A phenylalanine just in from the target's N-terminus offers an aromatic ring at the entrance to a β-strand. The target is a nucleoside phosphorylase domain-containing protein from Herpetosiphon, and the binder is a 90-residue miniprotein.

Target sequence: MTFTITSLNTPFGLAMFATKNSPSGTLAILLDEPNPHAALYAAKTQGVSWIIEAVSMLPCDGLLQPDDILIPDQLVDLTQQRASTFFRNRGYGFVGQNPVWCPDLRSSLLSAAQSVSQRVFSRGTLAVGEATTTLEAAQSWQAHGLSQSAAPAAYLAKELELCYAVVGIVGTAASTLGNTLIAAVAQHLPSSTSCNCRQTMQSARDRGLIGDDWRTWIGE

Starting binder: MKRFSDEAMLALLMKLSEKTIKALLENLGLKVDEPVEVKLEDITREQMEKFLEEVKKGKEEGGKGIFKNQTEEEFEESIKNLEEFLEENK

This is the structural model for those sequences.
Amino acid sequence: MTFTITSLNTPFGLAMFATKNSPSGTLAILLDEPNPHAALYAAKTQGVSWIIEAVSMLPCDGLLQPDDILIPDQLVDLTQQRASTFFRNRGYGFVGQNPVWCPDLRSSLLSAAQSVSQRVFSRGTLAVGEATTTLEAAQSWQAHGLSQSAAPAAYLAKELELCYAVVGIVGTAASTLGNTLIAAVAQHLPSSTSCNCRQTMQSARDRGLIGDDWRTWIGE
Amino acid sequence: MKRFSDEAMLALLMKLSEKTIKALLENLGLKVDEPVEVKLEDITREQMEKFLEEVKKGKEEGGKGIFKNQTEEEFEESIKNLEEFLEENK
Repeated sequence: MTFTITSLNTPFGLAMFATKNSPSGTLAILLDEPNPHAALYAAKTQGVSWIIEAVSMLPCDGLLQPDDILIPDQLVDLTQQRASTFFRNRGYGFVGQNPVWCPDLRSSLLSAAQSVSQRVFSRGTLAVGEATTTLEAAQSWQAHGLSQSAAPAAYLAKELELCYAVVGIVGTAASTLGNTLIAAVAQHLPSSTSCNCRQTMQSARDRGLIGDDWRTWIGE
Repeated sequence: MKRFSDEAMLALLMKLSEKTIKALLENLGLKVDEPVEVKLEDITREQMEKFLEEVKKGKEEGGKGIFKNQTEEEFEESIKNLEEFLEENK
């Protein structure tokens, strides 16, 4: 099985990412994604089962070194003025964001990361900020790493009932290690879903607020 | 027909900008206004060599056609990454 360049226009702009088919569904790979609205919309359109994002990360914790891998289980959102929802002015109620990362994909990432590195941190807090966000700001929230992506992607994935998780690489995700990790994750995808990611909008369904066509959830 | 491994192509794509990848797809004859899927194993060395020459030509012509809105800095970065890729993957 090979990776595929997948590209399509969405109401949020052009989406472009790598995909790979597997027996358990299609994997989409995001890398420091600057337009998560377009990316998540396109992933939903394409019927993607698994979304993993590799992010370049600054080390906030003194134990982290270049090329360390963090598979975070928590998120601190330090971003400013990013649109954080597909659902402007929609009365759907609470969309469950806990756990913020798909636990099935976090397990897959851990297995893949351990196959390619001796320095894998299986838990921790990723802070997401702007280019101007200081390490001091992230450290005040006791974050382990600081990136510029993964928020609002994490929230948007939940809104479209998509499985999404992130892996942080200290330094640049666009590296030999990042490439090796991405290739490895395709060999460790979940065989089935045990998470609740694909049911995050069930309350809205039960209340009759949304129908079967997810495109109608978003509005124009 | 000479091909690249998935690993080599993925490494290149991780280094190229979205604008450059869009230009690559258009150079392959694809319309990115429509849904596009291209297997990495199907991209040949000849196609990548042709694309590198088109990027160099686009730089000389000041960003026309498939290179609309590319800056000199973006051209230089794309050329560097493509030349390194082709040299490393003979």

That phenylalanine is F3. The binder pairs its own strand with the target's F3 to S7 stretch and lays two helices against the neighbouring surface. All structures here are modelled, and all binding effects are predicted from them, not measured. Each candidate is built on and compared with the reference, the best design so far.

The first candidate makes two strand mutations, E37K and K39Q, where E37 touches target T4 and K39 touches target T2. Predicted binding is about the same, so neither is kept. K37 adds target T6 and a hydrogen bond to Q46, while Q39 stays on T2. Binder M14 loses target A174, which may offset the gain.

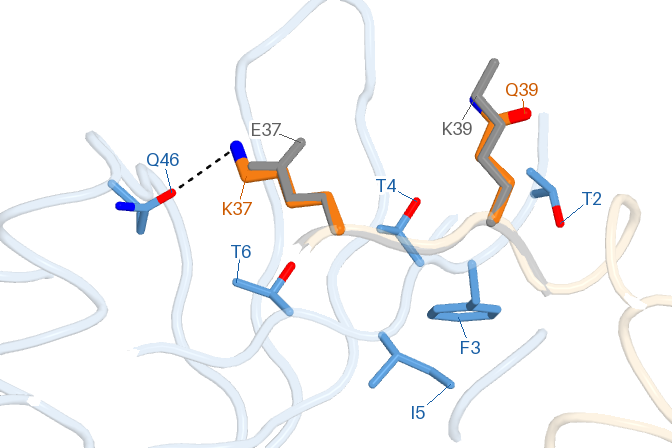
E37K and K39Q near target T2, T4, T6 and Q46, with old side chains gray, new ones orange and target residues blue. Only one of the repeated predictions is pictured each time, with dashes for its possible hydrogen bonds; the text goes by what most predictions agree on, which may be fewer bonds.

Next come P35L and K39P. Loop residue P35 only grazes target S7 and L8, while K39 rests on T2. The pair is predicted to bind more tightly and becomes the reference. L35 reaches target Q46, whereas P39 makes little contact. Leucine's reach or proline's rigidity could be responsible.

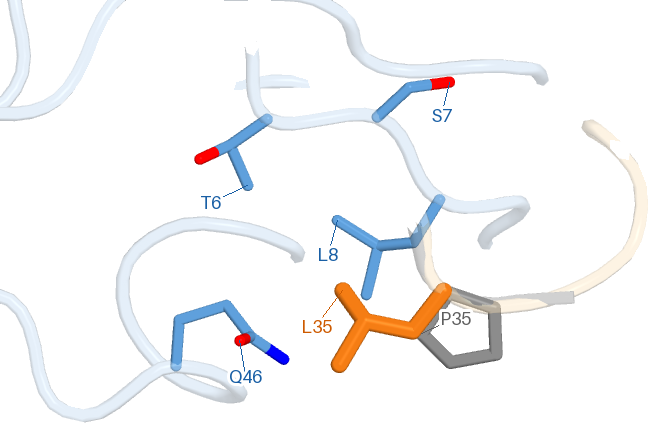
P35L beside target S7, L8 and Q46.

D6M and K22W alter helices 1 and 2. D6 hydrogen-bonds to target T2 and the F3 backbone, while K22 brushes L14 and M16. This candidate is predicted to bind far more weakly. No reliable complex emerges; losing aspartate's hydrogen bonds is a plausible cause, but so is tryptophan's bulk.

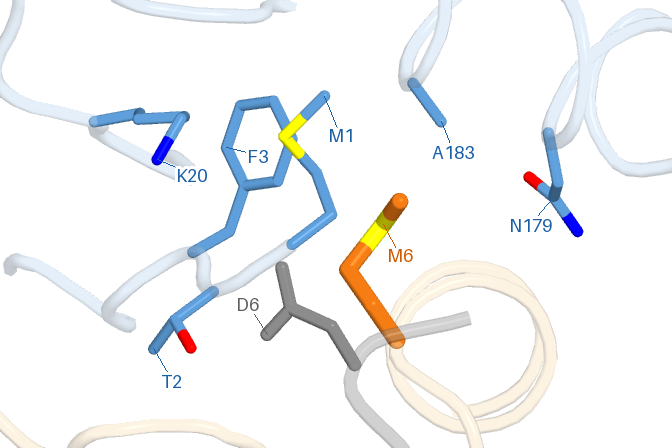
D6M near target T2, F3 and K20.

A11G removes a helix 1 methyl group that lies against target N179. The model predicts tighter binding, and the mutation is carried forward. The G11 backbone now hydrogen-bonds to N179. Glycine usually costs helix stability, but here it may let the asparagine approach the main chain.

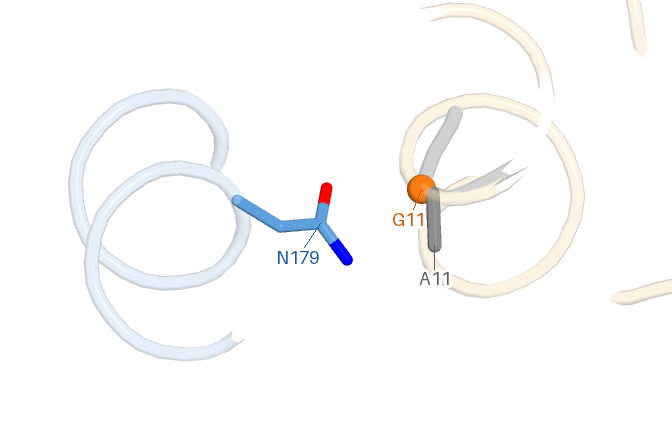
A11G next to target N179.

L13G is paired with E34A. L13, in helix 1, contacts target I5, and loop residue E34 skims S7 and L8. Predicted binding is much weaker, with no dependable docking arrangement. I suspect glycine strips hydrophobic cover from I5 and loosens the helix, though E34A may contribute.

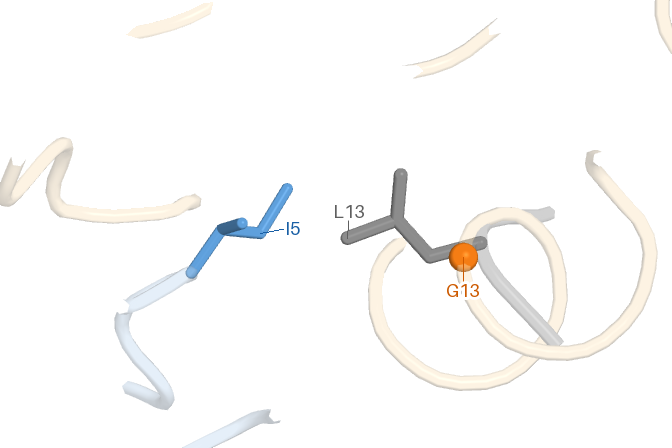
L13G beside target I5.

L13F revisits that contact with target I5, alongside E41Q in a loop touching target T2. The prediction hardly moves, and the reference stands. Both replacements keep their partners, suggesting that position 13 has room for a larger hydrophobe and position 41 can do without its charge.

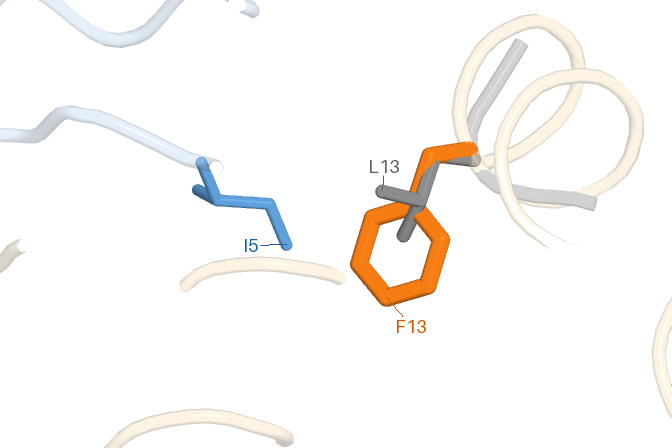
L13F beside target I5.

Now take M14K with E18I. M14 extends from helix 1 across target L31, A174, G178, N179 and I182, while E18 in helix 2 meets M16. The result is predicted to bind far more weakly. K14 retains only L31 and A174, and I18 makes scant contact. A charge probably suits this largely nonpolar patch poorly.

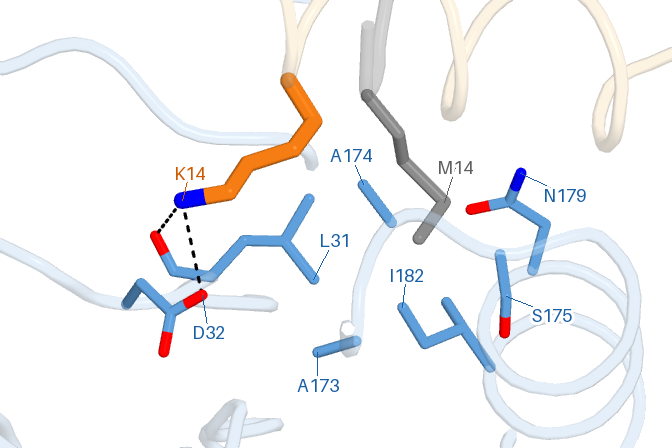
M14K among target L31, A174, N179 and I182.

L40F changes the residue just past the binder's strand, which touches target F3 and I5 and shares a backbone hydrogen bond with F3. Computed binding is essentially unchanged, so it is set aside. F40 keeps those contacts and adds target T4. Binder D6 gains a salt bridge to target K20 but loses its bond to the F3 backbone, possibly an even trade.

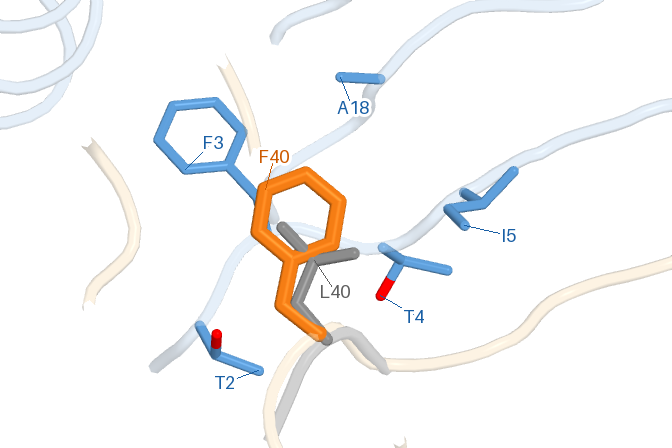
L40F alongside target F3, T4 and I5.

L35F and V38T follow. In the current model L35 touches target L8, and V38 pairs through its backbone with I5. Together they are predicted to bind more weakly. F35 lies against target Q46 and T38 keeps the pairing, but binder D33 loses its backbone bond to target N9. The ring may displace the loop, or threonine may be too polar here.

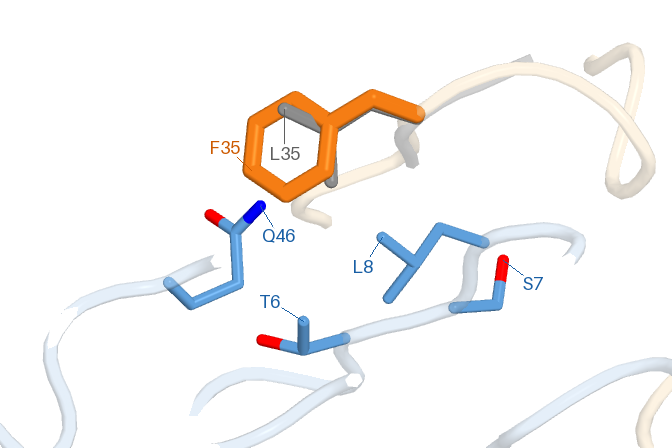
L35F near target S7, L8 and Q46.

L25A and L40Y change two residues that contact target I5, one from helix 2 and the other while also pairing with F3. Much weaker binding is predicted. A25 has no lasting contact, Y40 loses both I5 and the backbone bond, and binder D6 lets go of target T2 and the F3 backbone. Uncovering I5 likely hurts, though the blame cannot be divided.

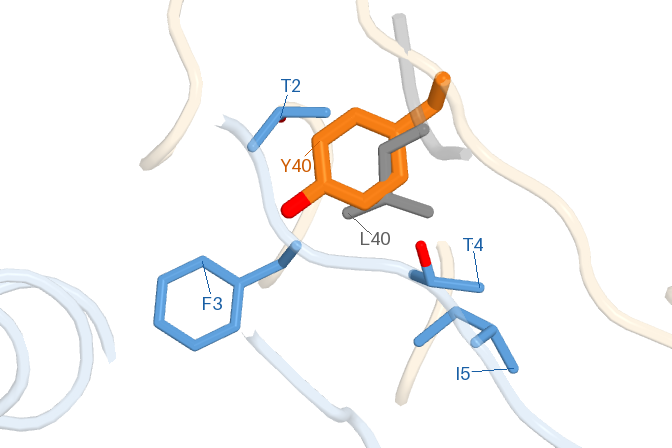
L40Y near target F3 and I5.

M14K then appears alone, replacing the methionine that spans target L31, A174, G178, N179 and I182. It is predicted to bind far more weakly. Lysine again holds only L31 and A174, and binder L10 also loses target I182. This mutation is enough for a large loss without E18I, consistent with the cost of burying a charge.

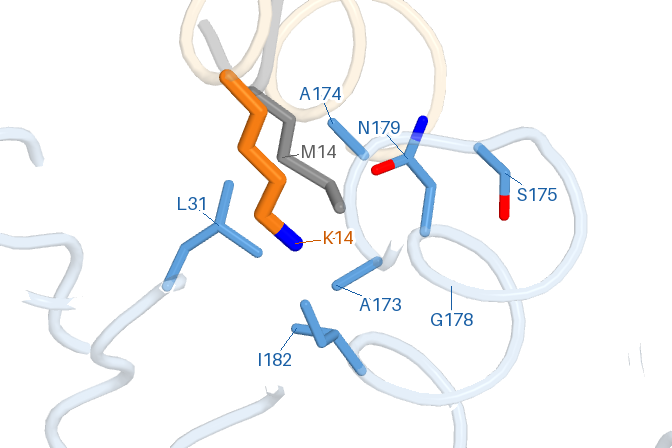
M14K facing target L31, A174, G178, N179 and I182.

D33L replaces the loop aspartate whose backbone hydrogen-bonds to target N9. Predicted binding becomes far weaker. L33 still touches N9, but the bond is gone. Since leucine has the same backbone groups, the likely explanation is a change in loop shape, which aspartate often helps to set.

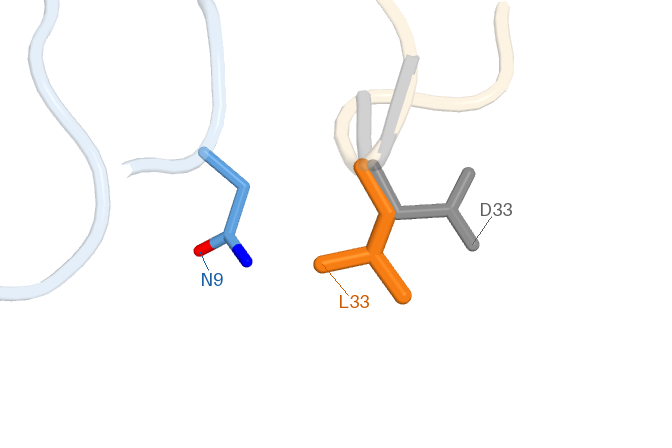
D33L beside target N9.

In I21L with P39N, the helix 2 isoleucine contacts target M16, and the proline lightly brushes T2, F3 and T4. This candidate is predicted to bind much more weakly. L21 keeps M16, N39 gains a hydrogen bond to target T4, and binder L35 loses target L8. The contacts don't explain so large a drop.

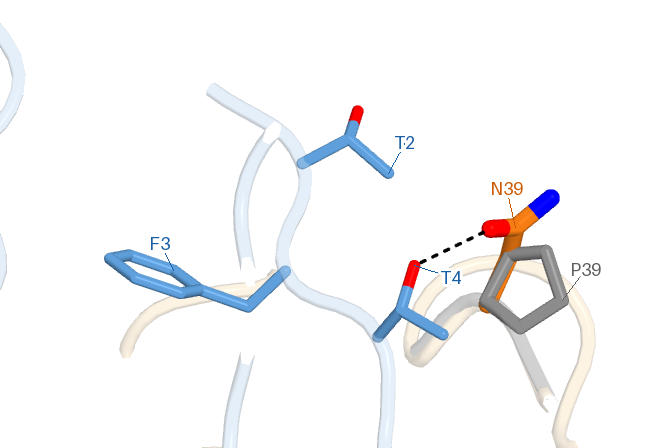
P39N along target T2, F3 and T4.

M14L, V38N and P39L together alter the methionine on the target's L31 patch, the valine paired with target I5, and the lightly touching proline. The prediction is for far weaker binding, and no trustworthy complex forms. Asparagine favors strands less than valine does, but any of the three could be responsible.

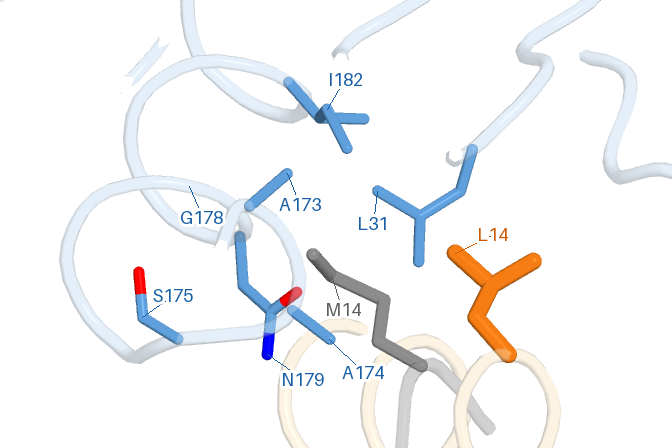
M14L near target L31, A174 and I182.

Another candidate combines E37K, L40F and E77N. E37 now only grazes target T4, I5, T6 and Q46, L40 sits against F3 and I5, and E77 in helix 4 has no steady partner. It is predicted to bind more tightly and becomes the reference. K37 contacts target T4 and T6 and hydrogen-bonds to Q46, F40 adds T4, and N77 stays off the interface. Binder D6 gains the salt bridge to target K20, this time keeping its other bonds. Neither E37K nor L40F brought a gain in its earlier setting, so credit belongs to the combination.

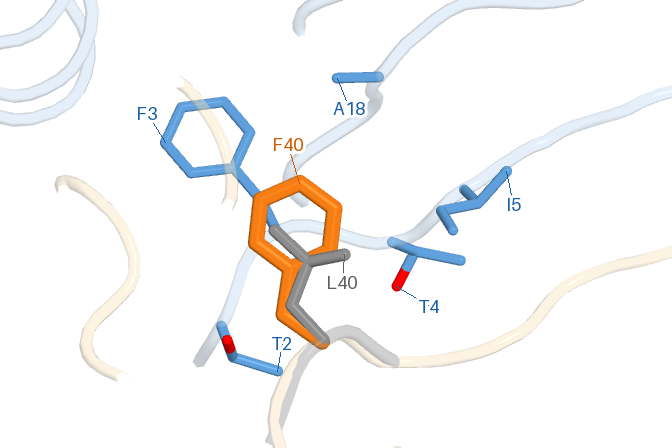
L40F with target F3, T4 and I5.

L25V shortens the helix 2 side chain that touches target I5. Predicted binding stays level, and leucine is retained. V25 only just reaches I5, and binder E18 loses target L14. Some trimming seems tolerable, perhaps because binder L13 and F40 also cover I5.

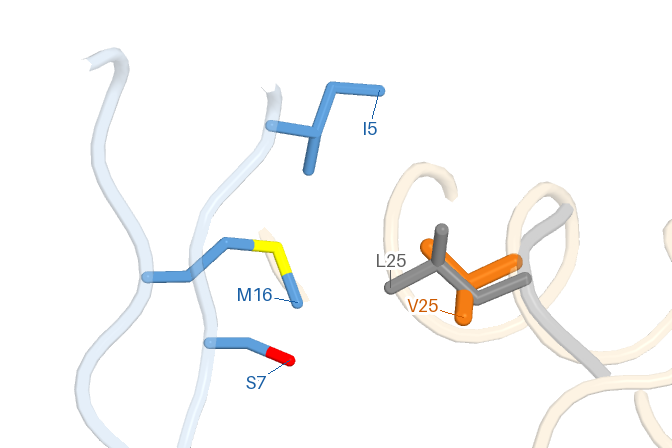
L25V near target I5, S7 and M16.

E7H comes with F40Y. E7, in helix 1, skims target N179 and T180, while F40 pairs with F3 and touches F3, T4 and I5. The candidate is predicted to bind far more weakly. H7 lands on target L31, A174, G178 and N179 and bonds to the A173 backbone. Y40 leaves F3, contacting I5 and hydrogen-bonding to S7. These new partners suggest the whole binder has slid, and either mutation could be the cause.

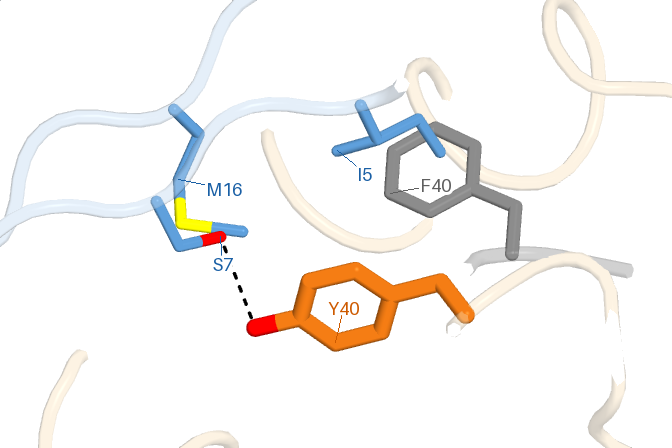
F40Y near target I5, S7 and M16, with the old binder laid onto the new pose.

The best design overall carries A11G, P35L, E37K, K39P, L40F and E77N. It is predicted to bind far more tightly than the start, with a confidently modelled interface.

Final binder: MKRFSDEAMLGLLMKLSEKTIKALLENLGLKVDELVKVPFEDITREQMEKFLEEVKKGKEEGGKGIFKNQTEEEFENSIKNLEEFLEENK

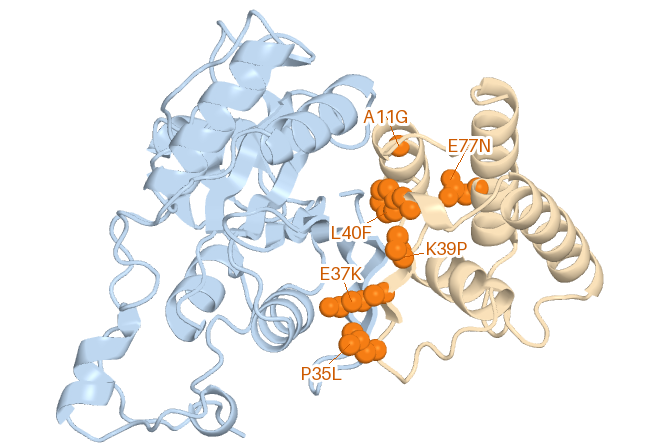
The whole final complex, with the target pale blue, the binder pale orange and side chains that differ from the start as orange spheres.

For this target, the predictions favor a strand pairing surrounded by hydrophobic side chains. Binder V36, V38 and F40 make backbone bonds to target S7, I5 and F3, while binder L10, L13, I21 and L25 cover target F3, I5, M16 and I182. Position 13 accepts leucine or phenylalanine, as does 40, and 25 accepts leucine or valine. Methionine at 14 suits the target's L31, A174 and I182 patch.

At the edges, they favor aspartate at 6 for target T2, F3 and K20, aspartate in the loop at 33, and glycine at 11 near target N179. Leucine at 35, lysine at 37 and proline at 39 are favored as parts of combinations.

The clearest mutations to avoid are M14K and D33L, each predicted to weaken binding greatly on its own. Tyrosine at 40 and very small residues at 13 or 25 also look risky, though each was seen only alongside another mutation.